# Fitting a minibinder to a 16S rRNA methyltransferase

This site on the bacterial 16S rRNA (guanine(1405)-N(7))-methyltransferase posed a problem of mixed chemistry. Arginines, lysines and glutamates lay beside nonpolar and aromatic side chains, so a binder had to cover greasy surface without stranding charges away from water. All structures and changes in binding described here were computed, not measured.

Target sequence: MNINDALTSILASKKYRALCPDTVRRILTEEWGRHKSPKQTVEAARTRLHGICGAYVTPESLKAAAAALSAGDVKKALSLHASTKERLAELDTLYDFIFSAETPRRVLDIACGLNPLALYERGIASVWGCDIHQGLGDVITPFAREKDWDFTFALQDVLCAPPAEAGDLALIFKLLPLLEREQAGSAMALLQSLNTPRMAVSFPTRSLGGRGKGMEANYAAWFEGGLPAEFEIEDKKTIGTELIYLIKKNG

Starting minibinder, 67 residues: GPLGGFNPPKMPYDIYLLFLRLYRYYYGDDDDEDMDEELKEYLREKIKNMSPEMRDNLDDFLDFMSQ

Backbone model:
């Protein structure tokens, strides 16, 4: 079995058939040669893919989100993805803060989940969203077509290919720690690669188990201490369970 | 480190993979055929024999993975 056979095998499975092939190839490449057999390599890759996708993107949750959108219930659809559910009670406060200087015409939503639906509700004219699970795009795109809303979904792993799109504002919600876990230095490299003058970056402030006290302070120290000099922090605020930074890229 | 005491780049690979397998064991679905009963029993034994320090590290990791 070679890497291409293993890639095909993983993408043939029900659980991972909708994943970005570049993501699966990246992980298989990193695991290749570390195990005694192709079976053990695929097991390790599936273990890592589970960690990246989490329990929050299941066929059942995506089907329920699509049904909610067909019934016109955007808030219910947002409640069916864990990150947007957690944020649901604070959406108005969050986007009032993020859009306090101006409302962007075109937003890049990086690792977007179902959050583009919240941008639709806020009246954002143009959204480009990317994620590694095609099912997220398949939920949102029919809704966008029905509403004649300028929304594009890209099946894309930003560790493999940084976004080439240009826009007025990029959203990077609870993503940078996950990128840094996968590749040291990748979080700041993503920010440097984005073709927007402004960005909103968020971090979680607590975990489900109540552990990670001081998490907010640790993320703040890491981000503020490590942000490349080409960026300026315009504002920061904790809203609900998220620490939000508004940053500007200086030319 | 910047992740509240959790630092995956500094964690030994075999410990990192063990923690990911435990995350999949706790939060995976029942359809996952690559996690056979032999692997599940191995994981149950690792949990049973885990030192308090390693358990604290695992709990921090699982919290990070769960947001």
């Amino acid at each position: 079995m070679n890497i291409n056979d293993a890639l095909t095998s993983i993408l043939a499975s029900k659980k991972y058939r909708a994943l970005c092939p570049d993501t699966v190839r990246r992980i298989l490449t990193e695991e290749w040669g570390r195990h005694k057999s192709p079976k053990q390599t695929v097991e390790a890759a599936r273990t890592r893919l589970h960690g990246i996708c989490g329990a929050y993107v299941t066929p059942e949750s995506l089907k329920a989100a699509a049904a909610a959108l067909s019934a016109g219930d955007v808030k219910k659809a947002l409640s069916l993805h864990a990150s947007t559910k957690e944020r649901l009670a604070e959406l108005d406060t969050l986007y009032d803060f993020i859009f306090s200087a101006e409302t962007p015409r075109r937003v890049l939503d990086i690792a977007c989940g179902l959050n583009p639906l919240a941008l639709y509700e806020r009246g954002i004219a143009s959204v480009w969203g990317c994620d590694i699970h095609q099912g997220l795009g398949d939920v949102i795109t029919p809704f966008a077509r029905e509403k004649d809303w300028d929304f594009t979904f890209a099946l894309q792993d930003v560790l493999c290919a940084p976004p080439a799109e240009a826009g007025d504002l990029a959203l990077i919600f609870k993503l940078l720690p996950l990128l840094e876990r996968e590749q040291a230095g990748s979080a700041m490299a993503l920010l440097q690669s984005l073709n927007t003058p402004r960005m909103a970056v968020s971090f979680p402030t607590r975990s489900l188990g109540g552990r990670g006290k001081g998490m907010e302070a640790n993320y703040a120290a890491w981000f503020e201490g490590g942000l490349p000099a080409e960026f300026e922090i315009e504002d920061k605020k904790t809203i609900g369970t998220e620490l939000i930074y508004l940053i500007k890229k200086n030319g | 480190g910047p992740l509240g005491g959790f630092n995956p780049p500094k964690m030994p690979y075999d410990i990192y993979l063990l923690f990911l397998r435990l995350y999949r064991y706790y939060y995976g679905d029942d359809d996952d055929e690559d996690m056979d009963e032999e692997l599940k029993e191995y994981l149950r034994e690792k949990i049973k024999n885990m030192s308090p320090e390693m358990r604290d590290n695992l709990d921090d990791f699982l919290d990070f993975m769960s947001q």

Each trial edited the best binder so far, called the reference, and was compared with it.

## Trial 1: L39K+K46E

Both edits fell in binder helix 2, where Leu39 rested against target Glu43 and Lys46 had no lasting target contact. Scoring L39K+K46E suggested essentially unchanged binding, and the reference stayed. Lys39 formed a salt bridge with Glu43, perhaps gaining only enough to repay the cost of shedding water.

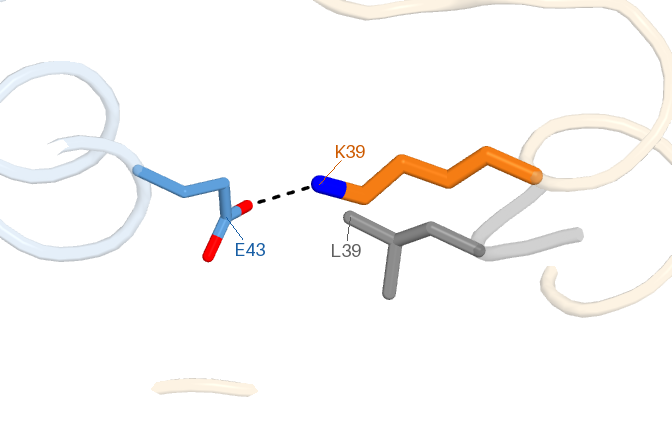
L39K beside target Glu43, with the old side chain gray, the new one orange and target residues blue. Dashes in these pictures mark polar contacts in a single prediction; the text follows the consensus of the predictions, so the two can differ.

## Trial 2: R24Q+D56W

In binder helix 1, Arg24 paired with target Glu43, hydrogen-bonded to Thr47 and lay against Arg46 and His50. Binder Asp56, in helix 3, grazed target Arg211. The pair tended to worsen predicted binding and was dropped.

Gln24 still reached Thr47 and His50, and Trp56 leaned on Arg211, but binder positions 21 and 24 both lost their salt bridges to Glu43. That loss was a plausible cause, although neither edit was tested alone.

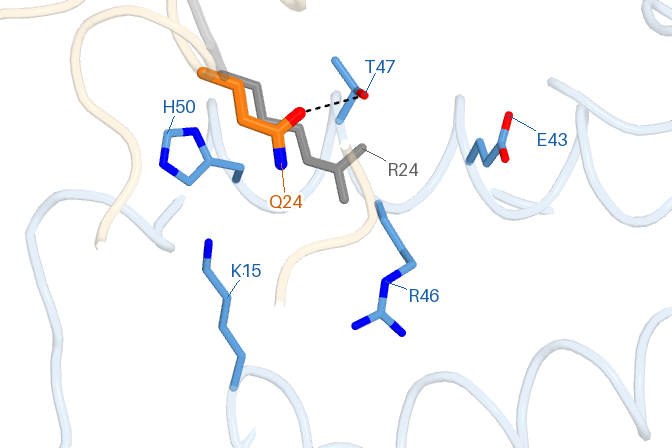
R24Q among target Glu43, Arg46, Thr47 and His50.

## Trial 3: L20Y+F64S

Binder Leu20, in helix 1, touched target Arg48, while Phe64, in helix 3, covered target Pro177, Leu178 and Arg181. Bearing both substitutions, the binder was predicted to bind far less strongly, and the reference stood. No reliable pose emerged. Tyrosine may have crowded the interface, or serine may have left nonpolar surface uncovered.

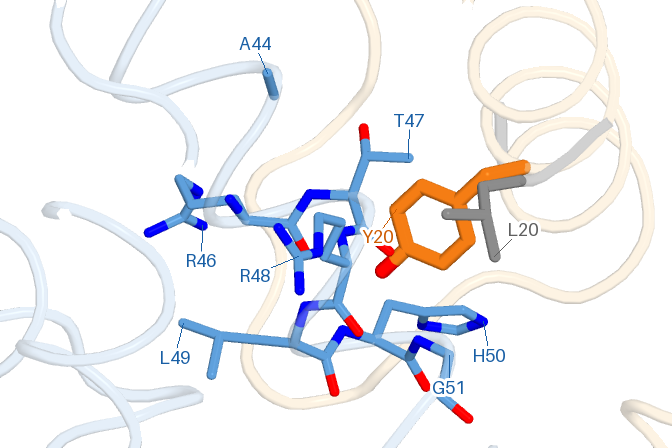
L20Y near target Ala44, Thr47 and Arg48, with the variant laid onto the reference pose.

## Trial 4: L20V+D29L

Leu20, the binder's contact with target Arg48, was shortened, and loop residue Asp29 gave up the charge that paired with target Lys15. What followed was a large predicted impairment, so neither edit was kept. The binder could not be placed with confidence. Valine's shorter reach and lower helix propensity, or the missing charge, could have been responsible.

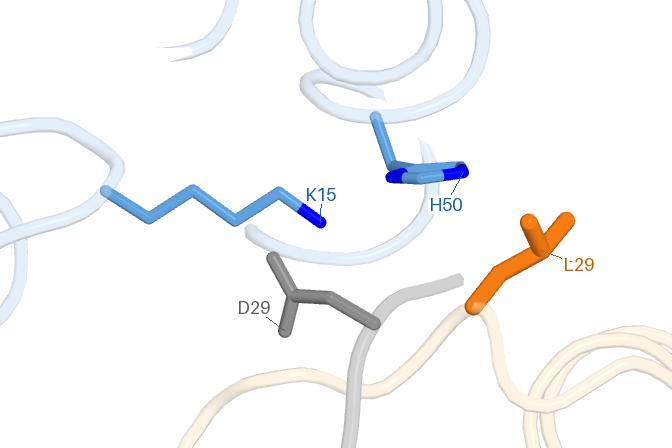
D29L with target Lys15 and His50.

## Trial 5: L3Y+Y27F

Leu3, in the binder's opening loop, had no regular partner, and Tyr27, in helix 1, shared a backbone hydrogen bond with target His50. From what the model said, L3Y+Y27F likely diminished binding greatly, and it was set aside. Without a dependable pose, contacts could not explain the result.

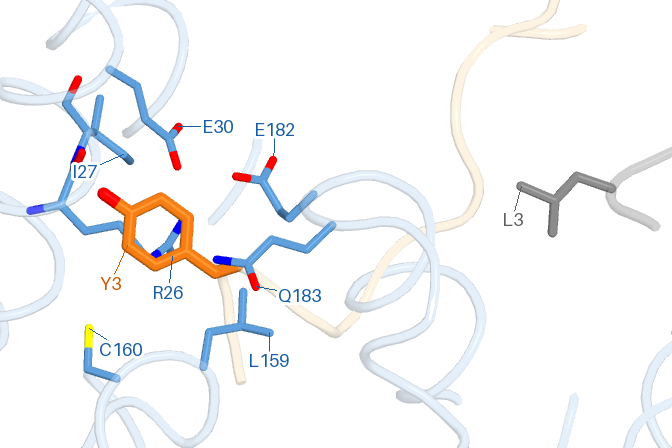
L3Y laid onto the reference pose, near target Arg26, Glu30 and Glu182.

## Trial 6: Y27V

Binder Tyr27, the partner of target His50, was next changed alone. Scoring Y27V suggested about the same binding, leaving the reference in place. Val27 only brushed target His50 and Ala55, so an aromatic ring here appeared dispensable.

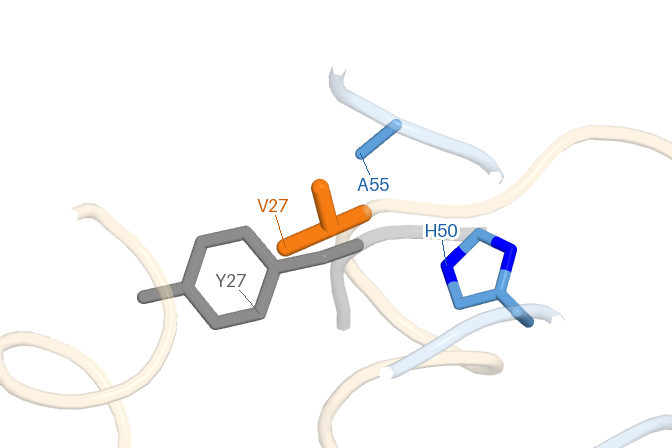
Y27V beside target His50 and Ala55.

## Trial 7: D63Q

In binder helix 3, Asp63 hydrogen-bonded to target Ser207 and formed a salt bridge with Arg211. D63Q tended to leave predicted binding alone and was not adopted. Gln63 made only glancing contact with target Ser207, Arg211 and Gly212, suggesting that the aspartate's polar bonds brought little net benefit.

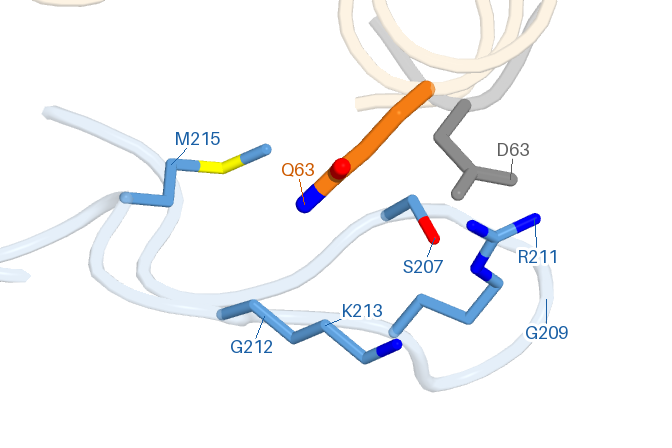
D63Q near target Ser207, Arg211 and Gly212.

## Trial 8: G5P+Y23F

Binder Gly5, in the opening loop, had no persistent contact, while Tyr23, in helix 1, sat against target His50 and Gly51. With G5P+Y23F, the binder was predicted to bind more strongly and became the reference.

Pro5 met target Tyr219, and Phe23 added target Ala55 and Tyr56 to the earlier contacts. Proline may have steadied the loop, and removing the hydroxyl may have made the ring easier to bury.

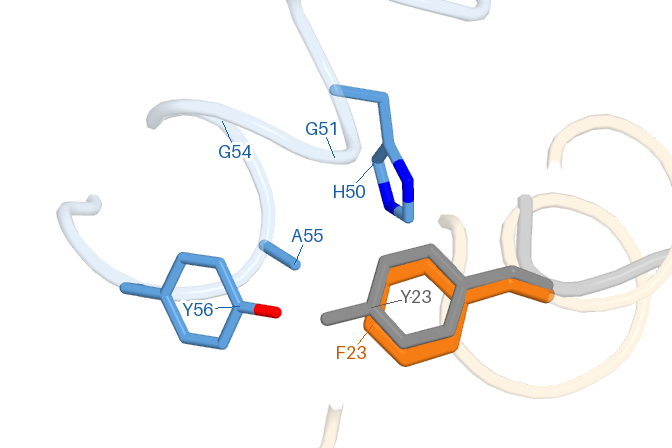
Y23F with target His50, Gly51, Ala55 and Tyr56.

## Trial 9: F6Y+Y13F

Binder loop residue Phe6 nestled among target Pro177, Glu180, Tyr219 and Trp222. Binder Tyr13, in helix 1, hydrogen-bonded to target Glu31 and His35. One ring gained a hydroxyl and the other lost one. A large computed impairment followed, and both edits were discarded.

The pose shifted, Tyr6 lost its hold, and Phe13 lay against target Arg34, His35 and Lys36 without the hydrogen bonds. Either hydroxyl change could have caused the disruption.

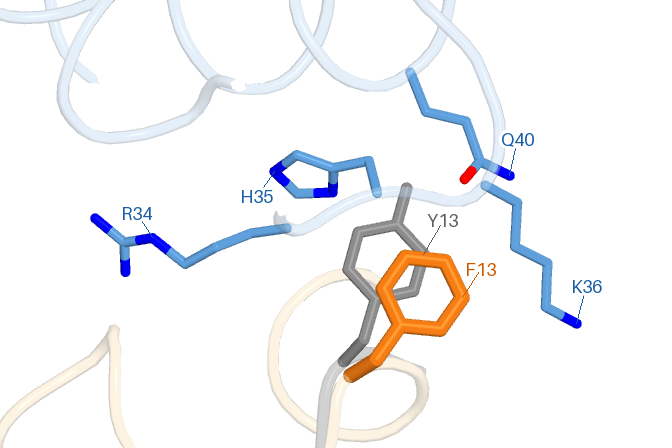
Y13F near target Arg34, His35 and Lys36, with the old binder laid onto the new pose.

## Trial 10: F6L+L17K

Binder Phe6, on that same patch, became leucine, and Leu17, which touched target Ala44 from helix 1, became lysine. According to the model, binding likely fell sharply, so the reference held.

Leu6 retained target Pro177, Tyr219 and Trp222 but not Glu180, and Lys17 left Ala44, merely skimming target His35. Reduced packing or a charge at a nonpolar contact may have been costly.

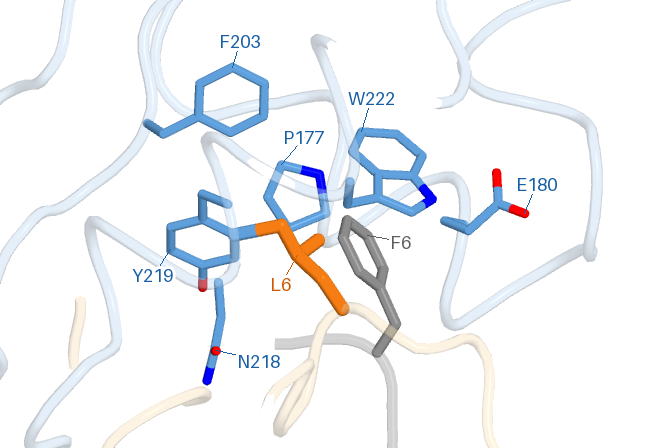
F6L among target Pro177, Glu180, Tyr219 and Trp222.

## Trial 11: D59E

Binder Asp59, in helix 3, lay alongside target Arg211. Scoring D59E suggested no real change in binding, and it was not carried forward. The longer Glu59 made a salt bridge with Arg211, but competition from water may have limited its value.

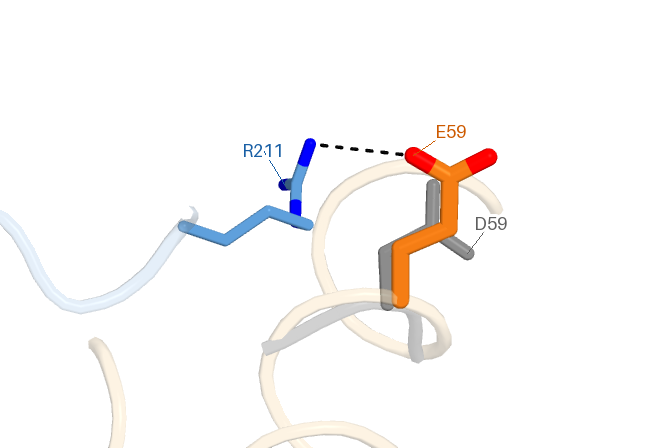
D59E beside target Arg211.

## Trial 12: Y16F+L39F

Binder Tyr16, in helix 1, contacted target Arg181, and Leu39, in helix 2, contacted target Glu43. Replacing both tended to leave modelled binding where it was, and the reference remained. Phe16 preserved its contact, apparently needing no hydroxyl for it, while Phe39 scarcely reached Glu43.

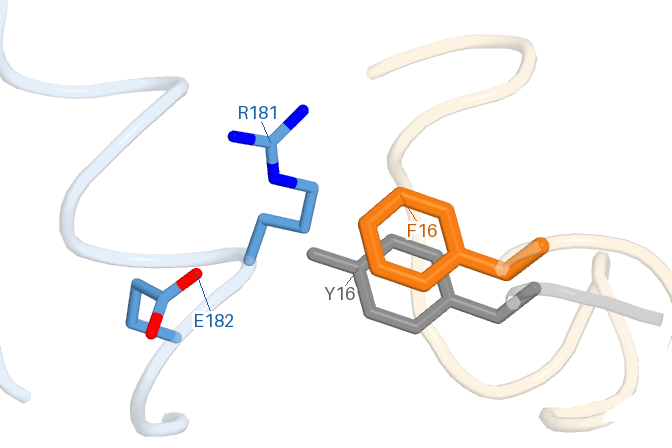
Y16F with target Arg181 and Glu182.

## Trial 13: D56E+D60E

In binder helix 3, Asp56 grazed target Arg211 and Asp60 formed a salt bridge with it. Carrying two glutamates instead, the binder was expected to bind with similar strength, and neither was retained. Neither held a lasting target contact, again suggesting that pairing with Arg211 contributed little.

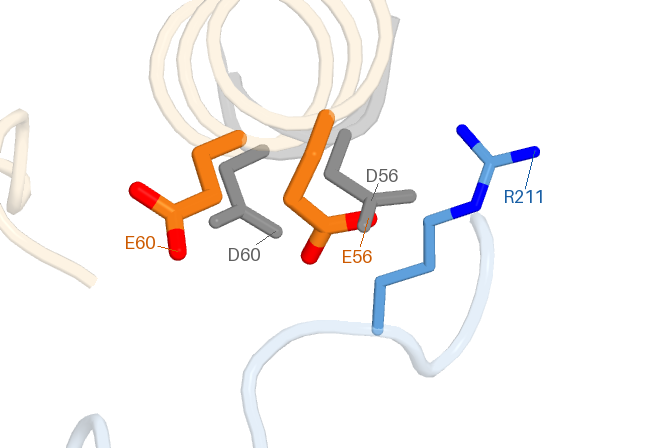
D56E+D60E near target Arg211.

## Trial 14: M35F+D63V

The binder was changed at Met35, a loop residue with no stable target contact, and at Asp63, then resting on target Ser207 and Arg211. Predicted binding was enhanced, and this variant became the reference.

Val63 settled against target Leu208, Phe35 brushed target Glu43 and Thr47, and binder Gln67 gained a backbone hydrogen bond with target Lys174. The valine's nonpolar contact offered a likely explanation, though Phe35 may also have contributed.

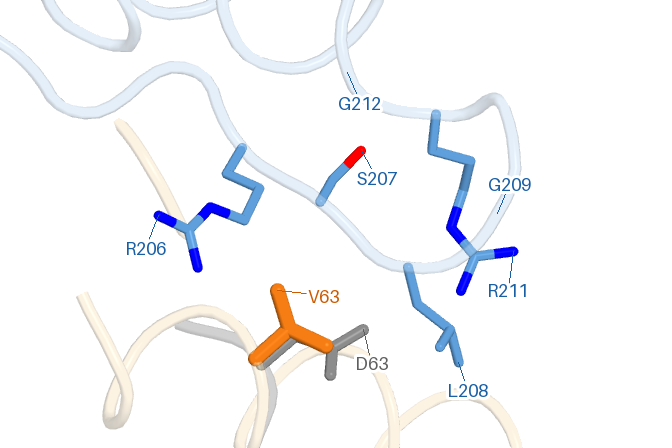
D63V among target Ser207, Leu208 and Arg211.

## Trial 15: F23Y+V63D

Binder Phe23, against target His50, Gly51, Ala55 and Tyr56, and Val63, against target Leu208, reverted to their starting identities. The model indicated that binding likely diminished, so the reference was kept.

Tyr23 lost Ala55 and Tyr56, and Asp63 lost Leu208. Because binder Pro5 and Phe35 were still present, at least one of the two reverted positions evidently mattered in its own right.

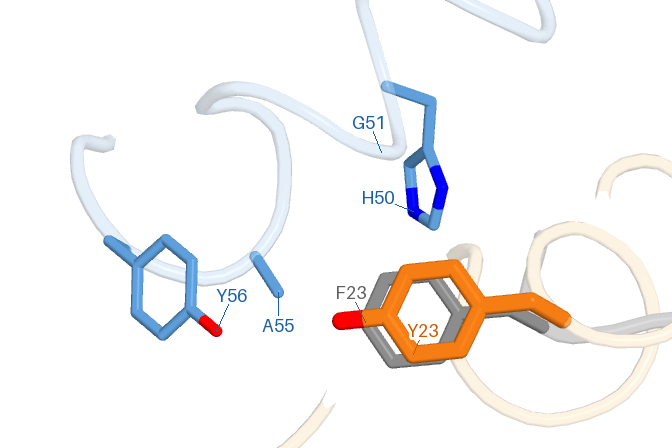
F23Y beside target His50, Gly51, Ala55 and Tyr56.

## Trial 16: L17M+F23E

In binder helix 1, Leu17 touched target Ala44, and Phe23 covered the target patch running from His50 to Tyr56. Scoring L17M+F23E suggested poorer binding, and the pair was dropped.

Met17 added target Thr47 and Arg48, whereas Glu23 hardly engaged its patch. A carboxylate is costly to bury and probably replaced the ring poorly, although its effect was not isolated.

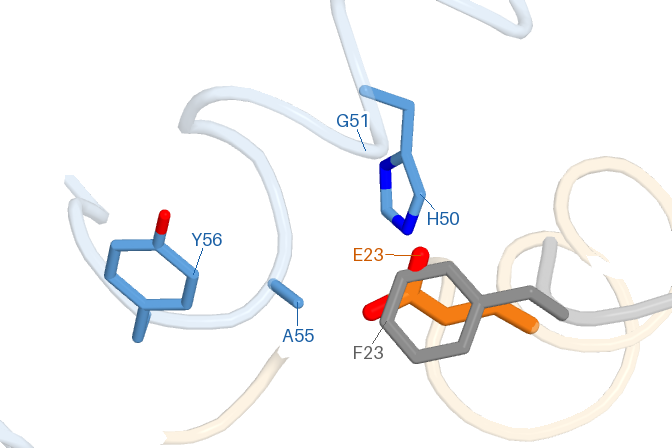
F23E with target His50, Gly51, Ala55 and Tyr56.

## Trial 17: P9I

Pro9, in the binder's opening loop, only just reached target Glu180. P9I tended to improve predicted binding and was carried forward. Ile9 fitted against target Pro177, Glu180, Tyr219 and Trp222, where binder Phe6 had sat earlier. This lone edit earned the credit, probably because its branched hydrocarbon suited that largely nonpolar patch.

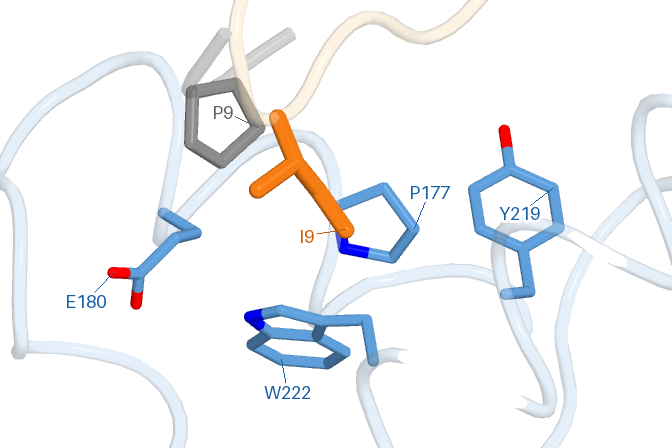
P9I among target Pro177, Glu180, Tyr219 and Trp222, with the old binder laid onto the new pose.

## What this target wants from a binder

The best design carried G5P+P9I+Y23F+M35F+D63V. It ranked far above the start in predicted binding, with a confidently modelled interface.

Final sequence: GPLGPFNPIKMPYDIYLLFLRLFRYYYGDDDDEDFDEELKEYLREKIKNMSPEMRDNLDDFLVFMSQ

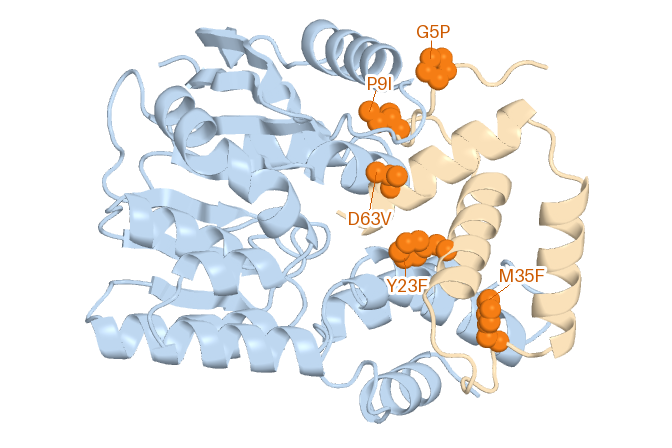
The final complex, with the target pale blue, the binder pale orange and side chains that differ from the start as orange spheres.

The predictions favored nonpolar side chains at three places: isoleucine at binder position 9 against target Pro177, Tyr219 and Trp222, phenylalanine at 23 over target His50, Gly51 and Ala55, and valine at 63 beside target Leu208. Only the isoleucine was tested alone.

Paired edits also supported keeping binder Phe6, Leu17, Leu20 and Phe64 for packing, Tyr13 and Arg24 for hydrogen bonds to target Glu31 and Thr47, and Asp29 opposite target Lys15. Extra salt bridges to target Glu43 or Arg211 brought no clear computed gain. The predictions disfavored variants that shrank the main packing residues or put charge at binder positions 17 and 23.